Client: The target is acyl carrier protein: MSSSTEKRIKKIISEQLGIKQENIVNTDVFTKDLGADSLDTVELVMALEEEFDTEISDENAEKITTVQEAINYFNNFKN
My starting nanobody, numbered sequentially, is: QVQLVESGGGLVQAGGSLRLSCTASGYTKIFNIMAWYRQAPGKERELVAAINSAGRARYADSVKGRFTISRDNTKNTVSLQMDSLKPEDTAVYYCNARRRASGYRDKDDFWGQGTQVTVSS

The two are predicted to dock like this:
Amino acid sequence: MSSSTEKRIKKIISEQLGIKQENIVNTDVFTKDLGADSLDTVELVMALEEEFDTEISDENAEKITTVQEAINYFNNFKN
Amino acid sequence: QVQLVESGGGLVQAGGSLRLSCTASGYTKIFNIMAWYRQAPGKERELVAAINSAGRARYADSVKGRFTISRDNTKNTVSLQMDSLKPEDTAVYYCNARRRASGYRDKDDFWGQGTQVTVSS
Repeated sequence: MSSSTEKRIKKIISEQLGIKQENIVNTDVFTKDLGADSLDTVELVMALEEEFDTEISDENAEKITTVQEAINYFNNFKN
Repeated sequence: QVQLVESGGGLVQAGGSLRLSCTASGYTKIFNIMAWYRQAPGKERELVAAINSAGRARYADSVKGRFTISRDNTKNTVSLQMDSLKPEDTAVYYCNARRRASGYRDKDDFWGQGTQVTVSS
């Protein structure tokens, strides 16, 4: 079941990595499955911080390696 | 065409400071992100710090609290203030600037030729 958070995150991933939203699977690993390099992952974290108007600590950013982990993080953060 | 030129490298004692600077020429718009990488002999090039056009910055764990990245969008300059330097920071430091076109997958990376930083114990 898609959520507003899931849709917003997939849109950002699509724009940053050039992947059609419908081809993004929640279990995808950003580097392994979506082809993100080191700078891509940094840019993605920054884009997510901007979208959700927050700062992600480096510790929490390290835990976000899959699409689902990003969704879980921002669902917990967002009301 | 786009050229990136680094400066500010050199030899410094452990605990000392250096400030690296990199200026991009041949580009009148703002790069989406600018970054510093480093490569020590026998090691792979690693991302050290990155800063986006809005001024948000992220750092490698090994340099947090010691290095500060900044940029001047009007001059297309990115700087890296390096404090509390350690021998492990010895490397060639490379400036990177990335722009993205409006289409998916359209990104261009530009690289400087590198500046040597040597930290003696």

Consultant: All structures and binding outcomes here come from computation, with nothing measured.

Client: How would the binder fare with N96F and K107N in CDR3? N96 grazes target L39; K107 forms salt bridges with target D37 and D40.

Consultant: Likely worse than the start. F96 packs against target L39, but N107 holds no contact and binder R100 loses target D40. That acidic patch probably wants a positive partner.

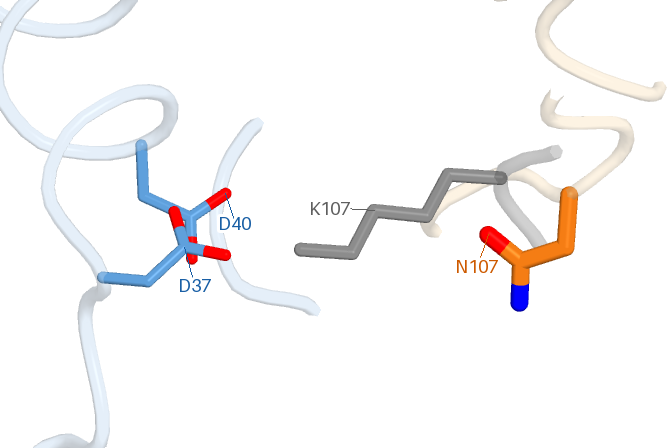
K107N near target D37 and D40, with the old side chain gray, the new orange and target residues blue. Here and below, any dashes link polar atoms that lie close in one sampled model; the description keeps to bonds found in a majority of the models.

Client: Do G103Y and Y104S in CDR3 favour complex formation? G103 has no lasting contact; Y104 brushes target G18.

Consultant: Favoured, by prediction, making this the best design so far. Y103 hydrogen-bonds to target K11 and E15 and packs against S14 and E15, plausibly anchoring the loop to that helix. S104 makes only glancing contacts, though either edit could contribute.

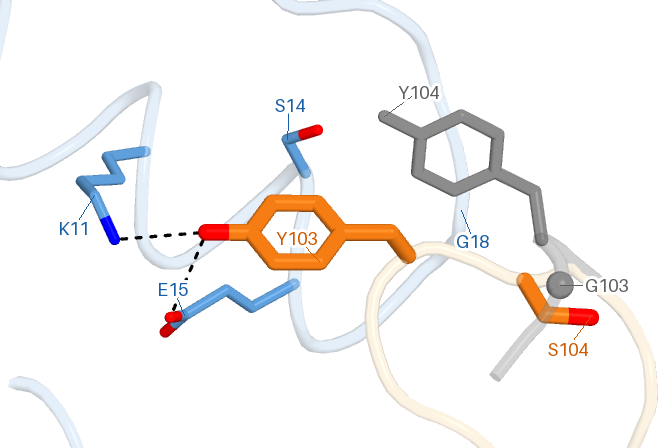
G103Y and Y104S near target K11, S14, E15 and G18, with the old binder overlaid on the new pose.

Client: Would ordering N32Y and R56H give me a better predicted binder? N32 in CDR1 skims target E43; R56 in CDR2 lies against target M46 and pairs with E49 and E50.

Consultant: No, a far worse one is predicted. Y32 reaches target Q16 and E43, while H56 keeps only E49. Binder R100 also loses its bridge to target E43, so disruption may extend into CDR3.

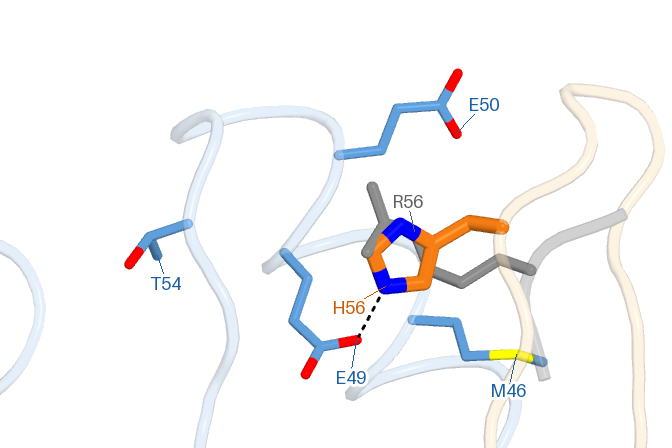
R56H near target M46, E49, E50 and T54.

Client: How would R99Y with Y103G fare? R99 has no stable contact; Y103 engages target K11, S14 and E15.

Consultant: Likely on par with the best design so far, which stays. Y99 finds no partner, G103 keeps a backbone hydrogen bond to target E15, and R100 loses its salt bridge. The contacts don't explain the tie, but the ring at 103 is evidently not always essential.

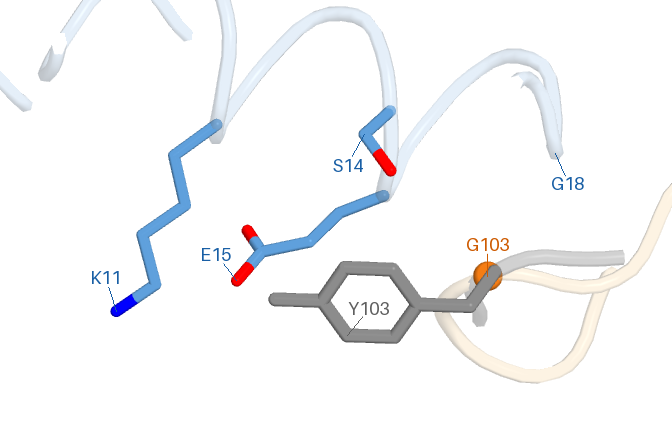
Y103G near target K11, S14, E15 and G18.

Client: Do N52S and R56Y in CDR2 favour the complex? Both old residues rest on target M46, and R56 bridges to E49 and E50.

Consultant: Strongly disfavoured in the model. S52 hardly reaches target M46, and Y56 packs only against E50. Thinner coverage of this helix may be responsible.

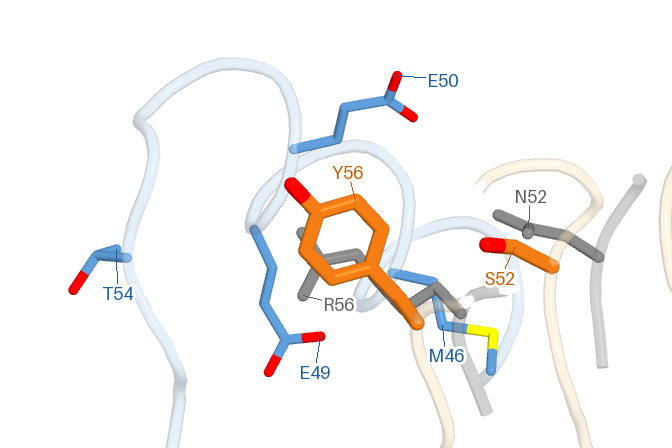
R56Y and N52S near target M46, E49, E50 and T54.

Client: Is N52Y with R100E predicted to bind better? N52 touches target M46; R100 in CDR3 contacts target Q16 and pairs with E43.

Consultant: No, far worse by prediction, with no reliable pose. Glutamate may be repelled by target E43, and tyrosine may crowd the helix.

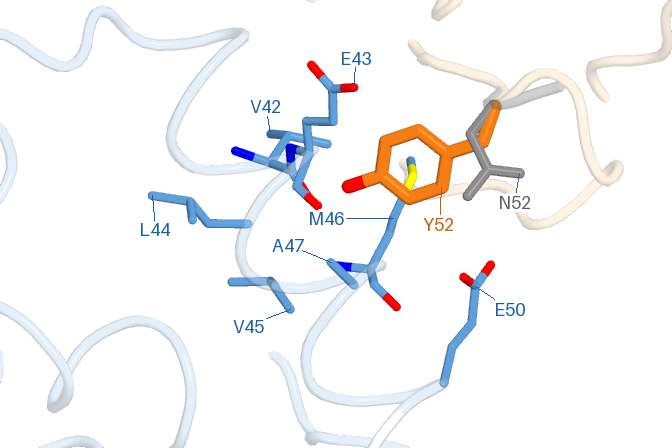
N52Y overlaid on the earlier design's pose, near target V42 through A47 and E50.

Client: How would N52T and Y103G fare, replacing the residues against target M46 and the K11 to E15 stretch?

Consultant: Likely far worse. T52 still meets target M46, but binder I33 loses it, and G103 lacks even its backbone bond. Weakening two patches together may be the problem.

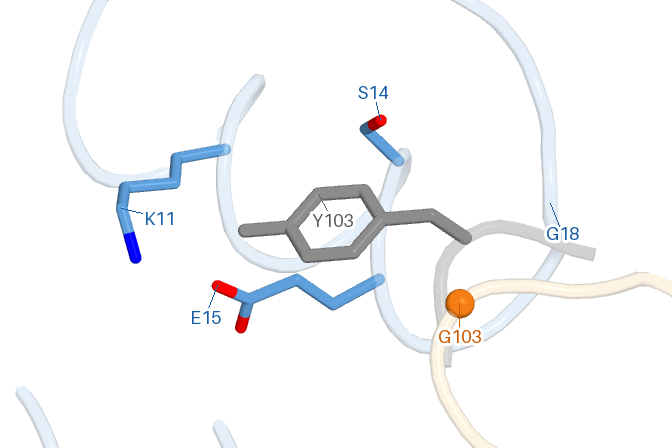
Y103G near target K11, S14, E15 and G18.

Client: Do R56L and R98V favour the complex? R56 pairs with target E49 and E50; R98 in CDR3 pairs with target D37 and D40 and touches L39.

Consultant: Heavily disfavoured computationally, and the binder cannot be placed with confidence. Neither new side chain can hydrogen-bond, which probably leaves those acids without partners.

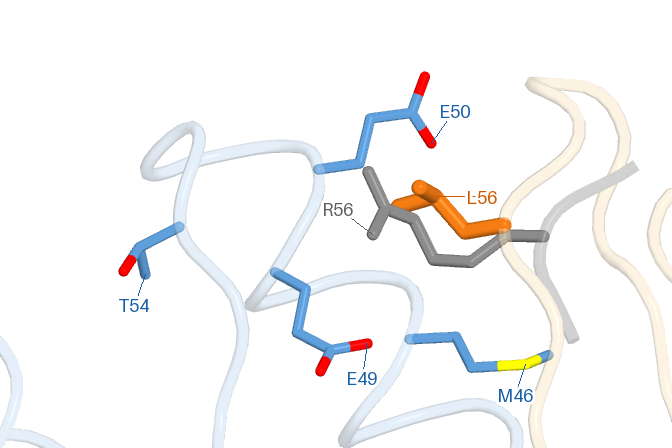
R56L near target M46, E49, E50 and T54.

Client: Would ordering R56T with R105H be an improvement? R56 covers target M46, E49 and E50; R105 in CDR3 rests on target G18 and I19.

Consultant: No, a worse binder is expected. H105 hydrogen-bonds to the backbone of target L17, but T56 only grazes M46 and E49. Threonine seems too short here.

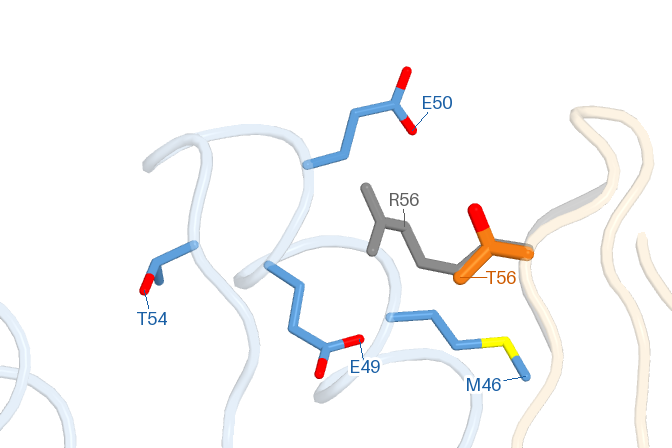
R56T near target M46, E49, E50 and T54.

Client: How would N52L with Y103G fare? N52 meets target M46; Y103 holds target K11, S14 and E15.

Consultant: Likely far worse. L52 retains target M46, but binder I33 slips off it, G103 has no firm contact, and R100 leaves target Q16. As with threonine, merely touching the methionine appears insufficient.

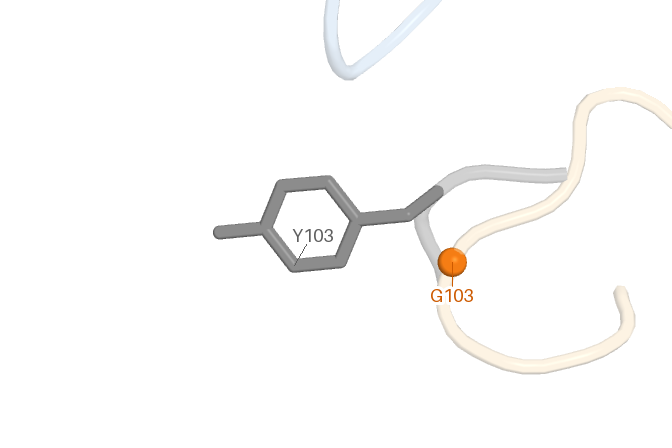
Y103G with the old binder overlaid on the new pose and no target residue near enough to draw.

Client: Do N96Y and Y103L favour the complex? N96 brushes target L39; Y103 bonds to target K11 and E15.

Consultant: Strongly disfavoured, the predictions say. Y96 packs against target L39 as binder L47 loses it, and L103 only skims S14 and G18. Both variants with an aromatic at 96 fare poorly, so a ring there may intrude.

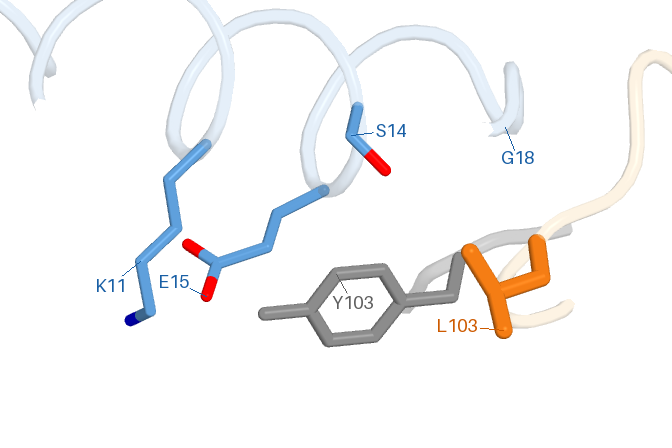
Y103L near target K11, S14, E15 and G18.

Client: Is R58I with Y103W expected to bind better? R58 in CDR2 lies across target V42, V45 and M46, pairs with E49 and D58, and bonds to the I56 backbone. Y103 engages target K11, S14 and E15.

Consultant: No, far worse is predicted, without a trustworthy pose. Isoleucine cannot reproduce arginine's reach or polar contacts, a plausible cause, though tryptophan may also fit badly.

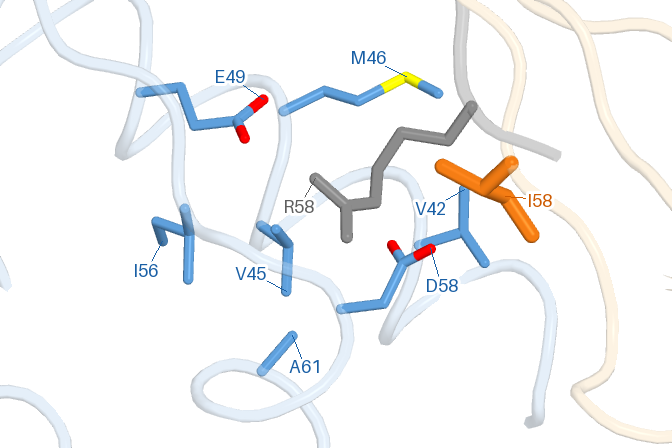
R58I near target V42, V45, M46, E49, I56, D58 and A61.

Client: How would A35G in CDR1 and I51M in CDR2 fare? The old residues only graze target L39 and M46, respectively.

Consultant: Likely on par, so neither carries forward. G35 loses its contact and M51 stays peripheral. Binder Y37 takes over target L39 from I33 and L47, perhaps an even trade.

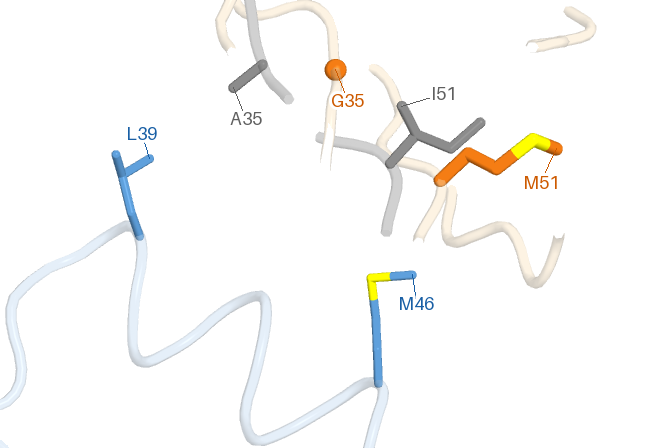
I51M and A35G near target L39 and M46.

Client: Do N52R and S104Y favour the complex? N52 rests on target M46; S104 brushes target L17 and G18.

Consultant: Disfavoured in the model. R52 bridges to target E43 and E50, and Y104 packs along G18 to K20. Yet binder I33 loses target M46 and Y103 loses K11 and S14, suggesting the larger residues displace useful neighbours.

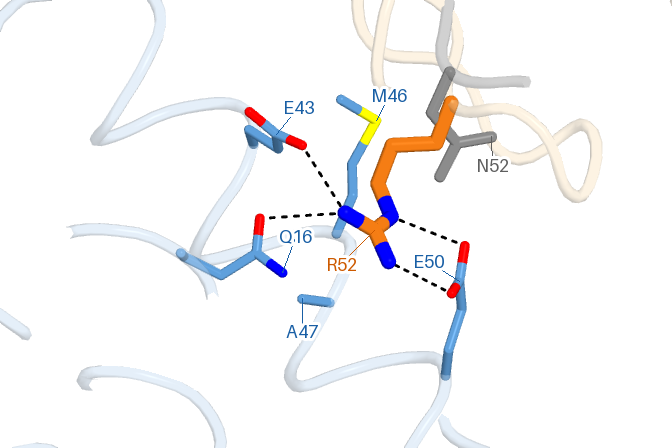
N52R near target Q16, E43, M46, A47 and E50.

Client: Would ordering A54H with R98M give a better binder, by prediction? A54 in CDR2 skims target E50; R98 engages target D37, L39 and D40.

Consultant: No, a worse one is expected. H54 hydrogen-bonds to target E50, but M98 makes only faint contacts and R100 loses Q16 and E43. Methionine probably offers this acidic patch too little.

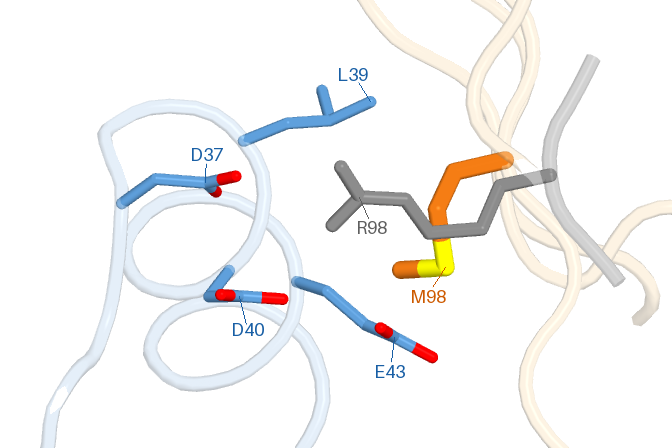
R98M near target D37, L39, D40 and E43.

Client: How would R100L and Y103G fare? R100 contacts target Q16 and E43; Y103 holds target K11, S14 and E15.

Consultant: Likely far worse. L100 keeps target Q16 but cannot pair with E43, and G103 only brushes G18. CDR3 seemingly loses two footholds at once.

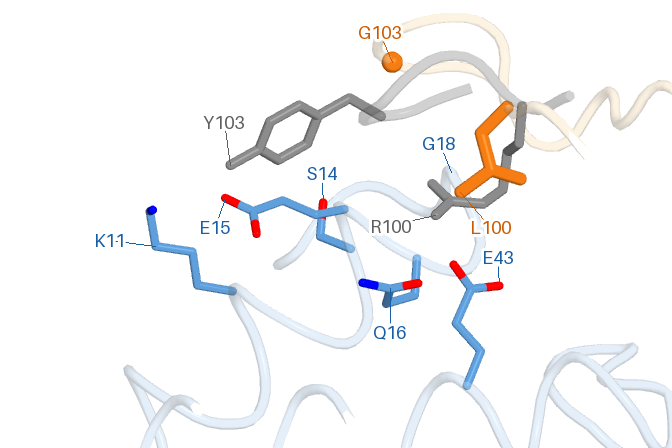
R100L and Y103G near target K11, S14, E15, Q16, G18 and E43.

Client: Do A54S and R98Y favour the complex? A54 grazes target E50; R98 touches target L39 and pairs with D37 and D40.

Consultant: Favoured by prediction, and both join the best design so far. S54 hydrogen-bonds to target E50; Y98 packs against L39 and E43 and hydrogen-bonds to D40. Tyrosine may suit this mixed surface by supplying both a ring and a hydroxyl, though the two edits' effects cannot be separated.

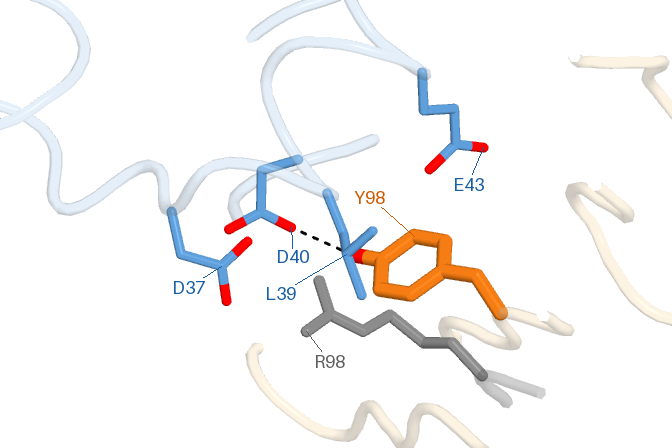
R98Y near target D37, L39, D40 and E43.

Client: Is I33T with R56Y predicted to bind better? I33 in CDR1 packs against target E43 and M46. R56 now lies on target E49 and E50, bonds to the E49 and T54 backbones, and pairs with D53.

Consultant: Yes, better binding is predicted, making this the best design so far. T33 touches lightly, while Y56 covers target M46, E49 and E50 and hydrogen-bonds to E49. R56Y fares badly alongside N52S, so its value probably depends on neighbours such as N52, S54 or the smaller T33.

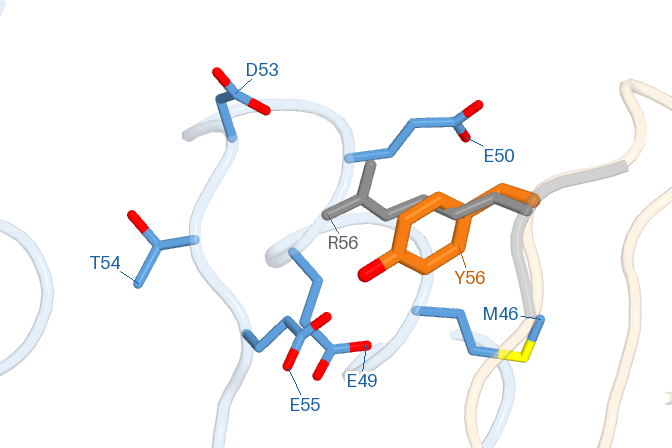
R56Y near target M46, E49, E50, D53, T54 and E55.

Client: How would Y98R and Y103G fare? Y98 engages target L39, D40 and E43; Y103 holds target K11, S14 and E15.

Consultant: Likely far worse. R98 bridges to target D37, D40 and E43, but G103 keeps just its backbone bond, and binder Y37 and A50 lose target L39 and M46. Extra salt bridges apparently cannot replace that packing.

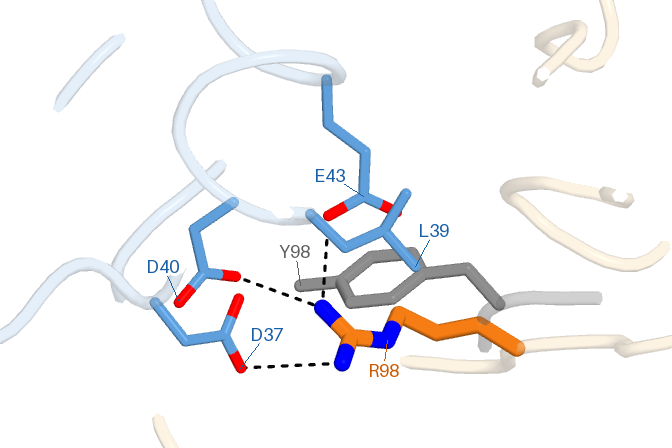
Y98R near target D37, L39, D40 and E43.

Client: Which design is best overall?

Consultant: The one carrying I33T, A54S, R56Y, R98Y, G103Y and Y104S. It is predicted to bind far better than the start, with a confidently modelled interface: QVQLVESGGGLVQAGGSLRLSCTASGYTKIFNTMAWYRQAPGKERELVAAINSSGYARYADSVKGRFTISRDNTKNTVSLQMDSLKPEDTAVYYCNAYRRASYSRDKDDFWGQGTQVTVSS

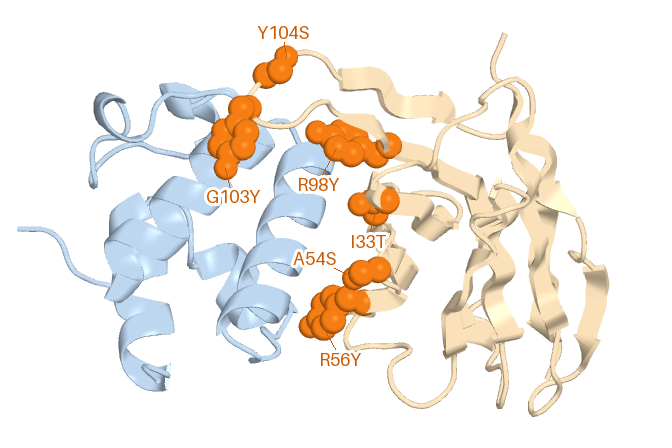
The final complex, target pale blue and binder pale orange, with side chains differing from the start as orange spheres.

Client: What does this target want from a binder?

Consultant: The predictions favour charge at selected sites, combined with packing. Keep binder R58 against target E49 and D58, R100 against E43, and K107 against D37 and D40. Tyrosines suit binder positions 56, 98 and 103, packing against the target while hydrogen-bonding to its E49, D40 and K11, respectively. Binder N52 and S54 offer small polar partners to target E50, and framework Y37 and W111 help cover target L39.

Variants fare poorly when they replace binder N52, put aromatics at 96, or put aliphatic side chains at 56, 58, 98 or 100. Avoid an acid at 100, and be wary of removing Y103. Because every variant pairs two edits, these single-position preferences remain inferences.